The target is a thioredoxin family protein from Actinoalloteichus.

Target sequence: MTGLPERVRELAARLLAEPEEDGRPATVALVQLSSTFCAPCRHTRVVLARLARSTPGLRHTELDLGSAPEVGERLRVSRTPTTLVLRADGTEAFRFAGVPKGEALAEALAPLLAPPPPAAGPT

Starting binder sequence: NPPFPEFSEEAEDVILLMIDKFYGDVEKYNKFLKKALKEFLLSRGVDEKIVDEYVNDEEKWERVIDILLAEDPEFVKFLRKAVKAQ

Structure prediction before any mutation:
Amino acid sequence: MTGLPERVRELAARLLAEPEEDGRPATVALVQLSSTFCAPCRHTRVVLARLARSTPGLRHTELDLGSAPEVGERLRVSRTPTTLVLRADGTEAFRFAGVPKGEALAEALAPLLAPPPPAAGPT
Amino acid sequence: NPPFPEFSEEAEDVILLMIDKFYGDVEKYNKFLKKALKEFLLSRGVDEKIVDEYVNDEEKWERVIDILLAEDPEFVKFLRKAVKAQ
């Protein structure tokens, strides 16, 4: 498997399609994989929605694995929530499970939201 | 399929406060929420047998919490006060 499920890539593309109010492109998609009856999913939703609203270029959406079980199987997601951090080109930068600490997540996202450097960026 | 609930900023604030207060202790978090739900519903005049049925049903209590957080500003105010008293 060399890429993300098509449904995930299409969801991220739609999420990032509209530019920010100042015309800058949205560049990072948080695709939260969730299930019903999942208190940590509620908590993660709030943390990520707040972060996205306060962070230019960052967007958040949620995919119910109950309605898309093939996504969970292909990504080998064994627990929810699991959040995919996707670049604008549809590639996965990283993923995390569970409820993130908002400040630590913001630090991890910062290199992805910065304009690309001409040299040595984060790996 | 079914949408996840949209919360007001006030409800989000309370949810974040609970995360900060109970982070890492799911059992204390659930026990607190079930107690708060029971107290709130009883204060609204819901029959205790019905309240206990909802609170003890693992699929119902969480759904009811989500509905109240999304739709009932008085529950949000109640829960905020209860979290701060912890």

All structures and binding effects described here are computed, not measured.

## Variant 1: E62Q/D66A

In the binder's fourth helix, E62 and D66 both form salt bridges with target R42. Neutralizing the pair is computed to be unfavorable. No reliable pose emerges, plausibly because the arginine loses both counter-charges.

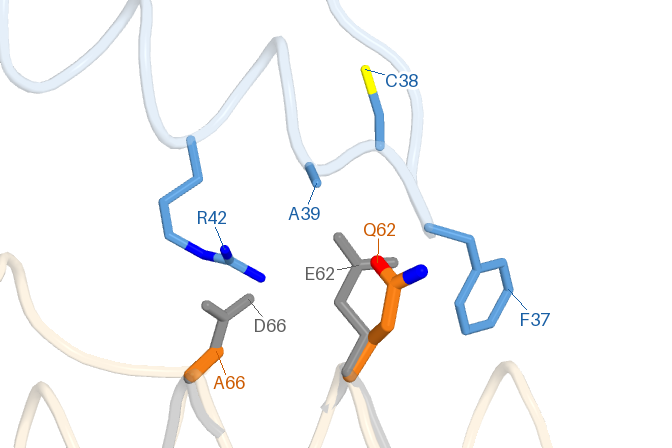
E62Q/D66A overlaid on the earlier pose near target F37, A39 and R42, with old side chains gray, new ones orange and target residues blue. The close-ups each come from a single predicted structure, whose polar contacts are dashed; the description keeps to bonds found in a majority of the models.

## Variant 2: E12K/E59D

Binder E12, in helix 1, lies against target V46 and pairs with R50 and R53, while E59, in helix 4, contacts target F37. The variant is a poorer predicted binder. Its placement is uncertain, but a lysine facing two arginines would be expected to turn attraction into repulsion.

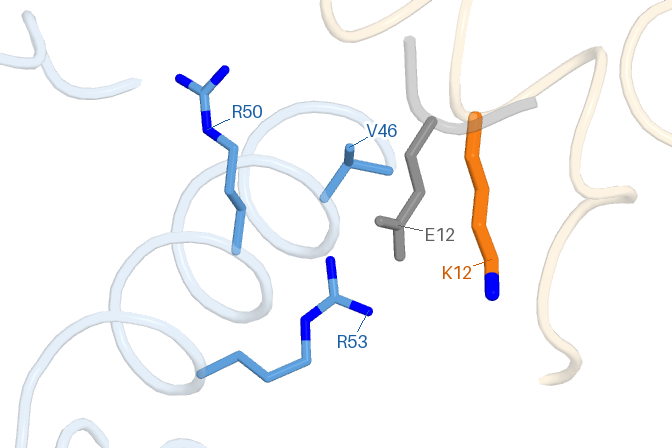
E12K beside target V46, R50 and R53.

## Variant 3: E12K/L33F

The same charge reversal now accompanies a change to helix 2 residue L33, which only grazes target R42. The calculation disfavors this pair and yields no dependable pose. The shared lysine is the likelier cause, although it is never tested alone.

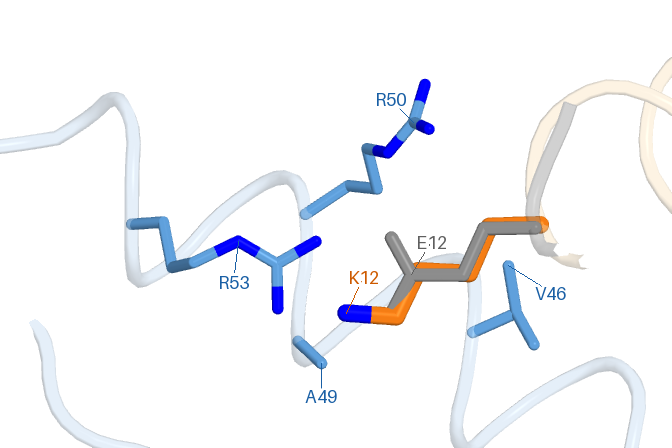
E12K overlaid on the earlier pose near target V46, R50 and R53.

## Variant 4: I15D/Y29R

I15, in helix 1, rests on target R42 and V46; Y29, in helix 2, hydrogen-bonds to target R42 and H43. Replacing both is predicted to diminish binding. The geometry is unresolved, though aspartate probably suits the valine surface poorly, and arginine would bring like charge toward R42.

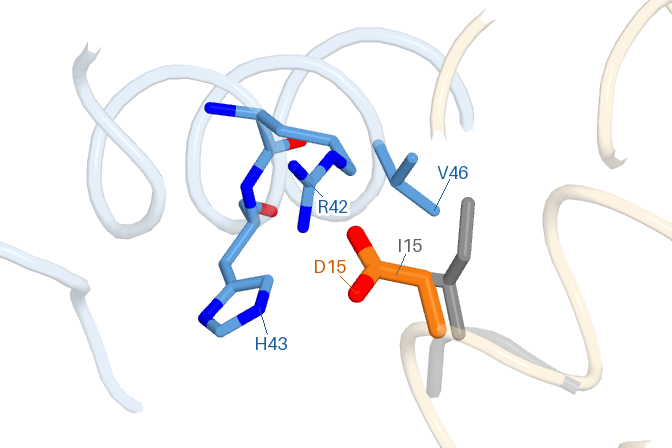
I15D overlaid on the earlier pose near target R42, H43 and V46.

## Variant 5: F4L/I65V

F4, in the binder's N-terminal loop, nestles among target S34, R45, E62 and D64, whereas I65, in helix 4, scarcely reaches target R42. This variant is predicted to bind more weakly. It has no trustworthy pose; leucine may fail to cover the surface occupied by the flat ring.

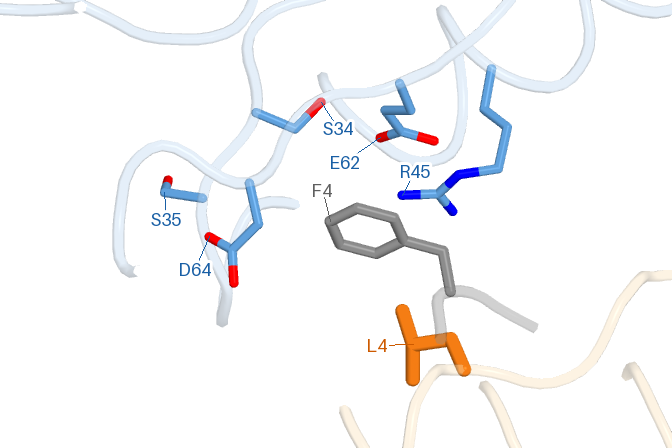
F4L overlaid on the earlier pose near target S34, R45, E62 and D64.

## Variant 6: D13Y/I19S

Both positions lie in helix 1, where D13 forms a salt bridge with target R50 and I19 contacts target H43. Predicted binding is essentially unchanged, and the starting design remains the current lead.

Y13 finds no stable partner, and S19 brushes target V47 and V99 to K101. As the pose shifts, binder Y23 gains target P100 and binder Y29 gains P40 and V99, while F4 loses much of its packing. These changes may offset one another.

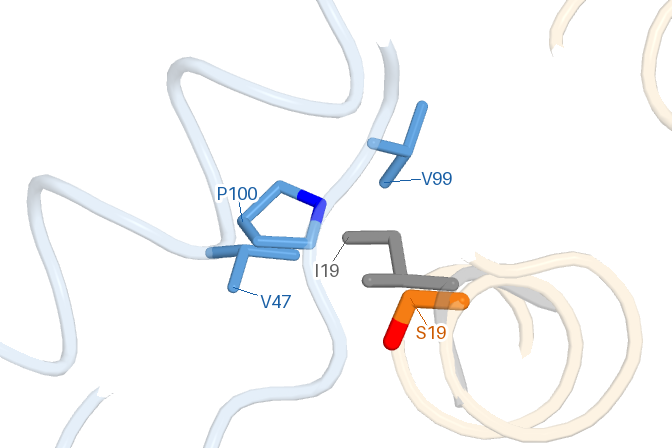
I19S near target V47, V99 and P100, with the old binder overlaid on the new pose.

## Variant 7: N1H/E12D

The terminal N1 has no lasting target contact, while E12 bridges target R50 and R53. The calculation disfavors the variant and cannot place it with confidence. Because aspartate preserves the charge, the result suggests that glutamate's reach also matters.

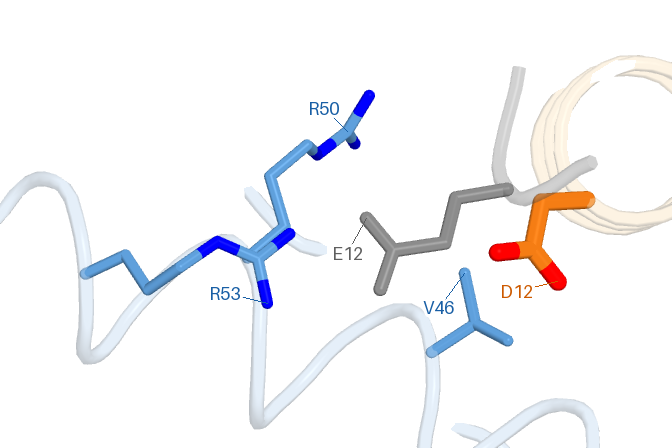
E12D beside target V46, R50 and R53.

## Variant 8: I19V/L33V

These substitutions shorten I19, which leans on target H43, and L33, at the fringe of target R42. The pair is predicted to boost binding greatly and becomes the current lead.

V19 retains H43 and adds target V47 and V99, while V33 makes no steady contact. A compact hydrophobic side chain may settle better against these valines, which the polar S19 only skimmed, but an indirect contribution from L33V cannot be excluded.

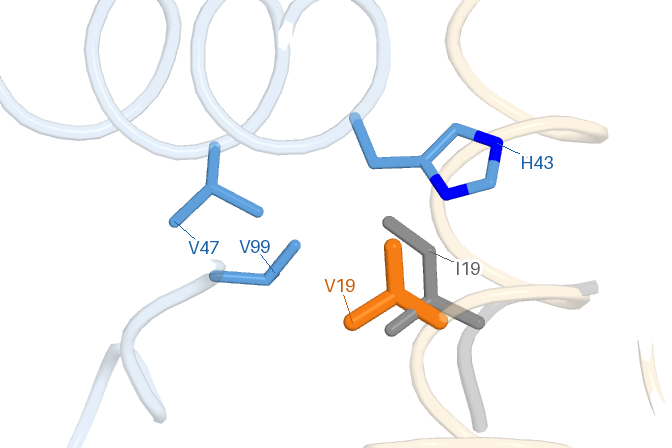
I19V beside target H43, V47 and V99.

## Variant 9: Y23R/E62D

In the current lead, loop residue Y23 lies against target V99 and K101 and hydrogen-bonds to the V99 backbone; binder E62 contacts target F37. The substitutions are computed to be strongly unfavorable.

R23 loses its hold on the target, whereas D62 gains a salt bridge and a backbone hydrogen bond with target R42. Losing the tyrosine, and introducing positive charge near K101, probably outweighs those gains.

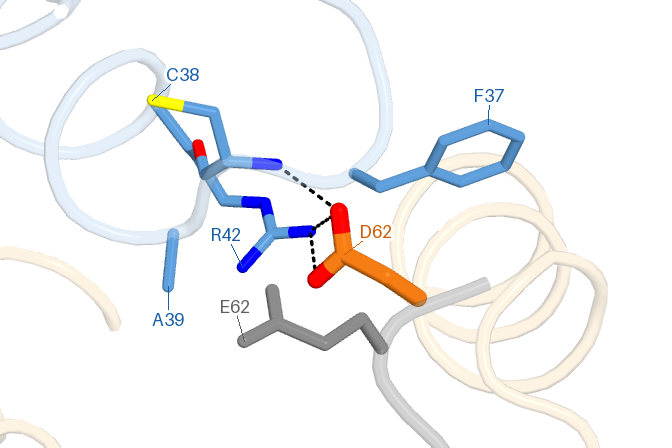
Binder E62D beside target F37, A39 and R42.

## Variant 10: P5A/L16A

Loop residue P5 makes marginal contact with target R45, and L16, in helix 1, covers target V46, V47 and R50. The double alanine variant is a much poorer predicted binder, with no well-defined pose. Truncating the leucine likely leaves a hydrophobic gap, and removing the proline may loosen the loop.

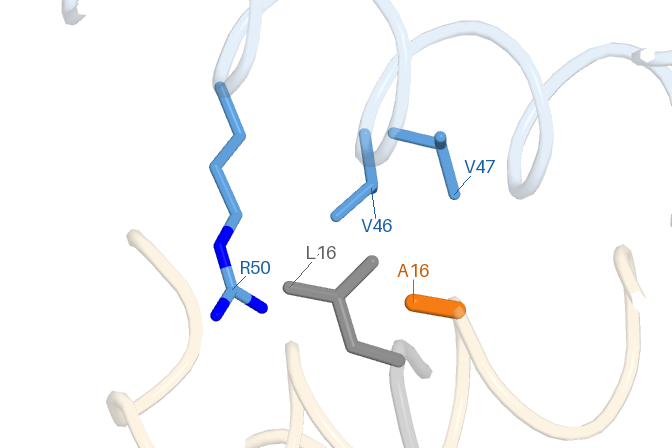
L16A beside target V46, V47 and R50.

## Variant 11: E12D/Y23Q

Here the binder changes at E12, partner of target R50 and R53, and at Y23, which engages target V99 and K101. Predicted binding falls sharply, and no credible pose remains. Shortening the acid while removing the aromatic ring may weaken two separate attachment points.

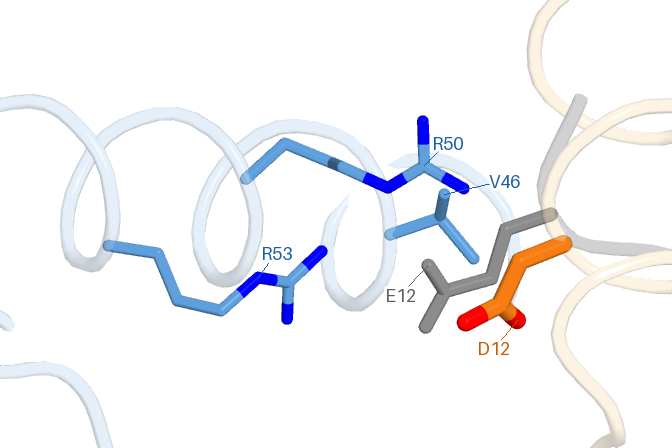
E12D beside target V46, R50 and R53.

## Variant 12: F4M/D13E

F4 now contacts target S34, T36, R45, E62 and D64, and D13 pairs with target R50. The variant is predicted to bind far more weakly.

M4 retains only R45, E13 has no steady contact, and binder E9 loses its backbone hydrogen bond to R50. The missing ring is the stronger suspect, since variant 6 gave up the D13 salt bridge without net cost.

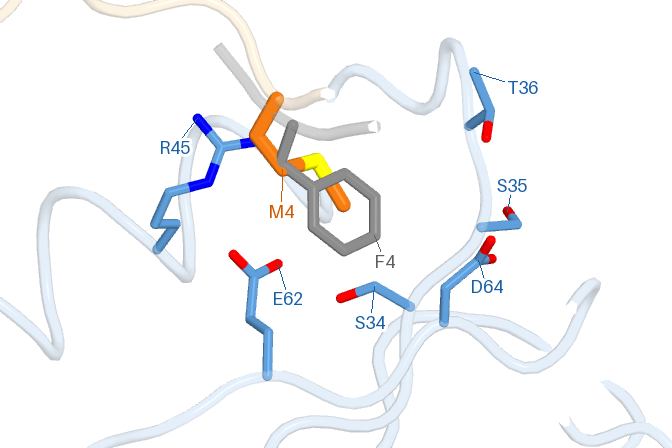
F4M beside target S34, T36, R45, E62 and D64.

## Variant 13: E12V/L69Q

E12 holds target R50 and R53, while L69, in helix 4, lies against target R42. The calculation strongly disfavors replacing them and leaves the pose undetermined. Valine cannot form salt bridges, and glutamine may offer poorer nonpolar packing along R42.

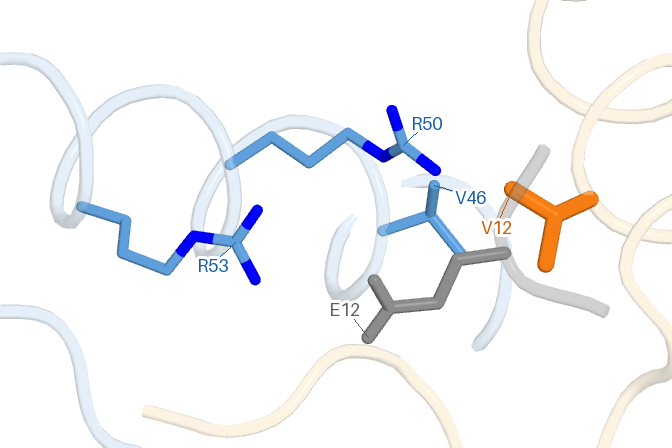
E12V beside target V46, R50 and R53.

## Variant 14: E59Y/D66E

Within helix 4, E59 lacks a steady contact in the current lead, and D66 pairs with target R42. This variant is a better predicted binder and is carried forward.

E66 keeps the salt bridge, reaches target A39 and hydrogen-bonds to H43; Y59 makes no stable contact. The pose shifts: binder F4 trades target R45 and E62 for F37 and R42, the P5 backbone bonds to R42, and V19 leaves H43. The longer acid may help, but neither substitution is isolated.

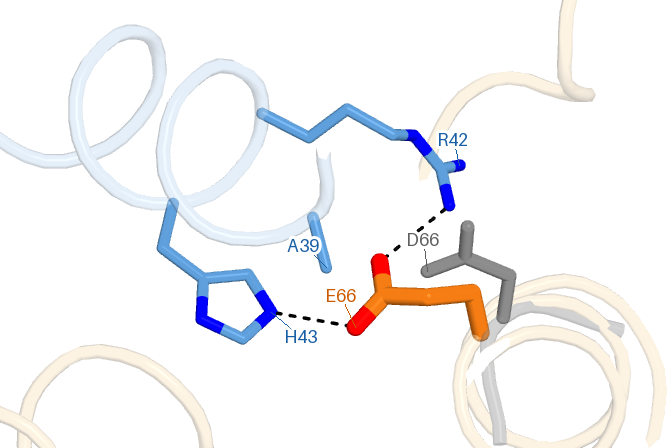
D66E near target A39, R42 and H43, with the old binder overlaid on the new pose.

## Variant 15: F7I/Y29W

Loop residue F7 sits on target R42 and V46, while Y29 now only grazes target H43. The combination is computed to be highly unfavorable. With no reliable pose, one can only infer that isoleucine poorly replaces the ring or that tryptophan crowds its surroundings.

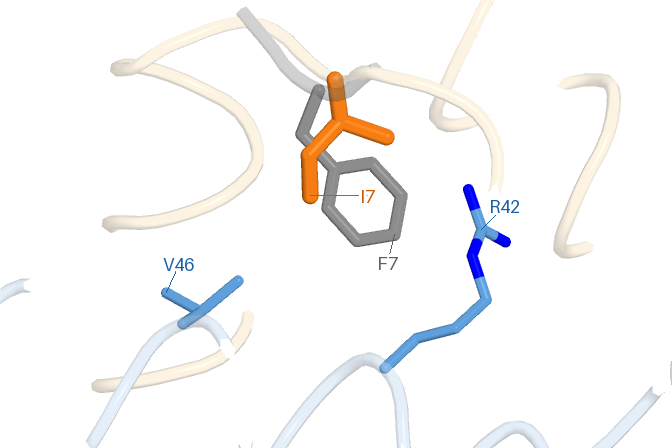
F7I overlaid on the earlier pose near target R42 and V46.

## Variant 16: F7W/Y23Q

F7, against target R42 and V46, is enlarged, and Y23, now against target P100 and K101, loses its ring. These changes are predicted to diminish binding substantially and give no convincing pose. Position 7 may need phenylalanine's particular shape, although Y23Q could account for the loss itself.

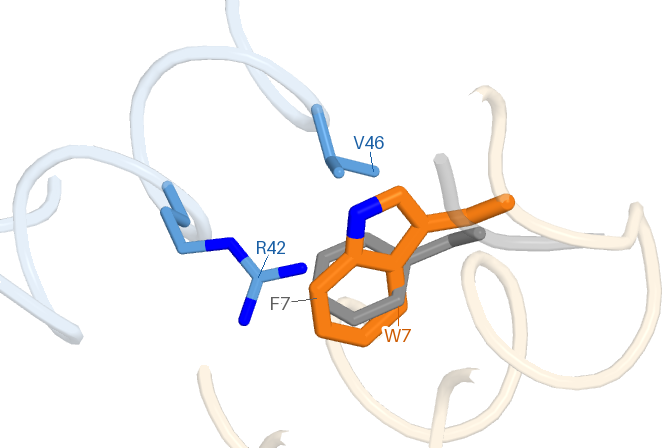
F7W overlaid on the earlier pose near target R42 and V46.

## Variant 17: E6T/E66D

Loop residue E6 has no steady target contact, whereas E66 engages target A39, R42 and H43. The calculation favors the variant, which becomes the current lead.

The restored D66 keeps only the R42 salt bridge, and T6 makes no stable contact. In another shift, F4 leaves target F37 and R42 for S34, R45 and E62, and P5 loses its hydrogen bond. The contacts do not clearly explain the gain, but glutamate at position 66 appears dispensable.

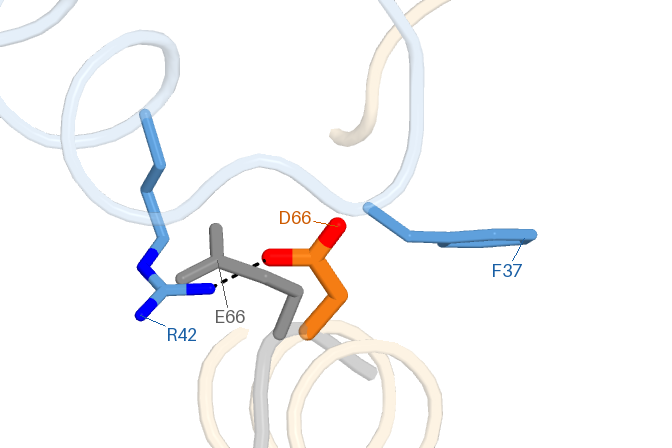
E66D near target F37 and R42, with the old binder overlaid on the new pose.

## Variant 18: E9K/I65Y

E9, in helix 1, hydrogen-bonds through its backbone to target R50, and I65 lies at the edge of target R42. The result is a far poorer predicted binder.

K9 retains only a glancing contact with R50. Y65 settles against R42, but binder L69 loses that contact and F4 loses target T36, while binder Y29 and E62 gain hydrogen bonds to target H43 and A39, respectively. Repulsion from R50 or crowding around R42 could be responsible.

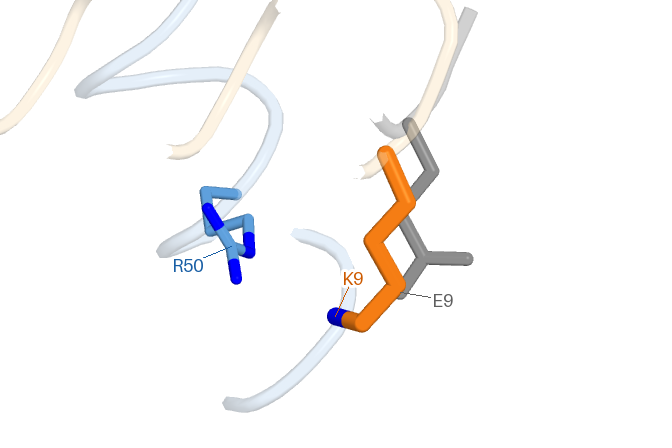
E9K beside target R50.

## Requirements of the target surface

The best design is variant 17, which carries E6T/I19V/L33V/E59Y. It has a confidently modelled interface and is predicted to bind far more tightly than the starting design.

Final binder sequence: NPPFPTFSEEAEDVILLMVDKFYGDVEKYNKFVKKALKEFLLSRGVDEKIVDEYVNDEYKWERVIDILLAEDPEFVKFLRKAVKAQ

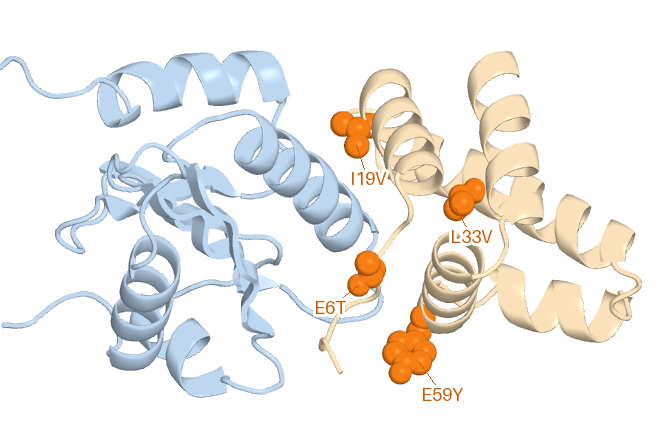
The final complex, with the target pale blue, the binder pale orange and side chains that differ from the start as orange spheres.

Because substitutions were made in pairs, individual preferences remain inferences. The predictions favor acidic partners for the target's arginines: glutamate at binder position 12 for R50 and R53, and acids at 62 and 66 for R42. Between these sites, they favor hydrophobic I15 and L16 over target V46, and a compact valine at 19 against target H43, V47 and V99.

Aromatic residues complete the modelled interface: F4 near target S34 and R45, F7 on target R42 and V46, Y23 along target V99 to K101, and Y29 beside target H43. Y59 reaches target F37 in the final model, though its contribution is uncertain. The calculations argue against placing positive charge near the target's basic residues, shortening E12 or L16, and replacing the rings at 4, 7 and 23.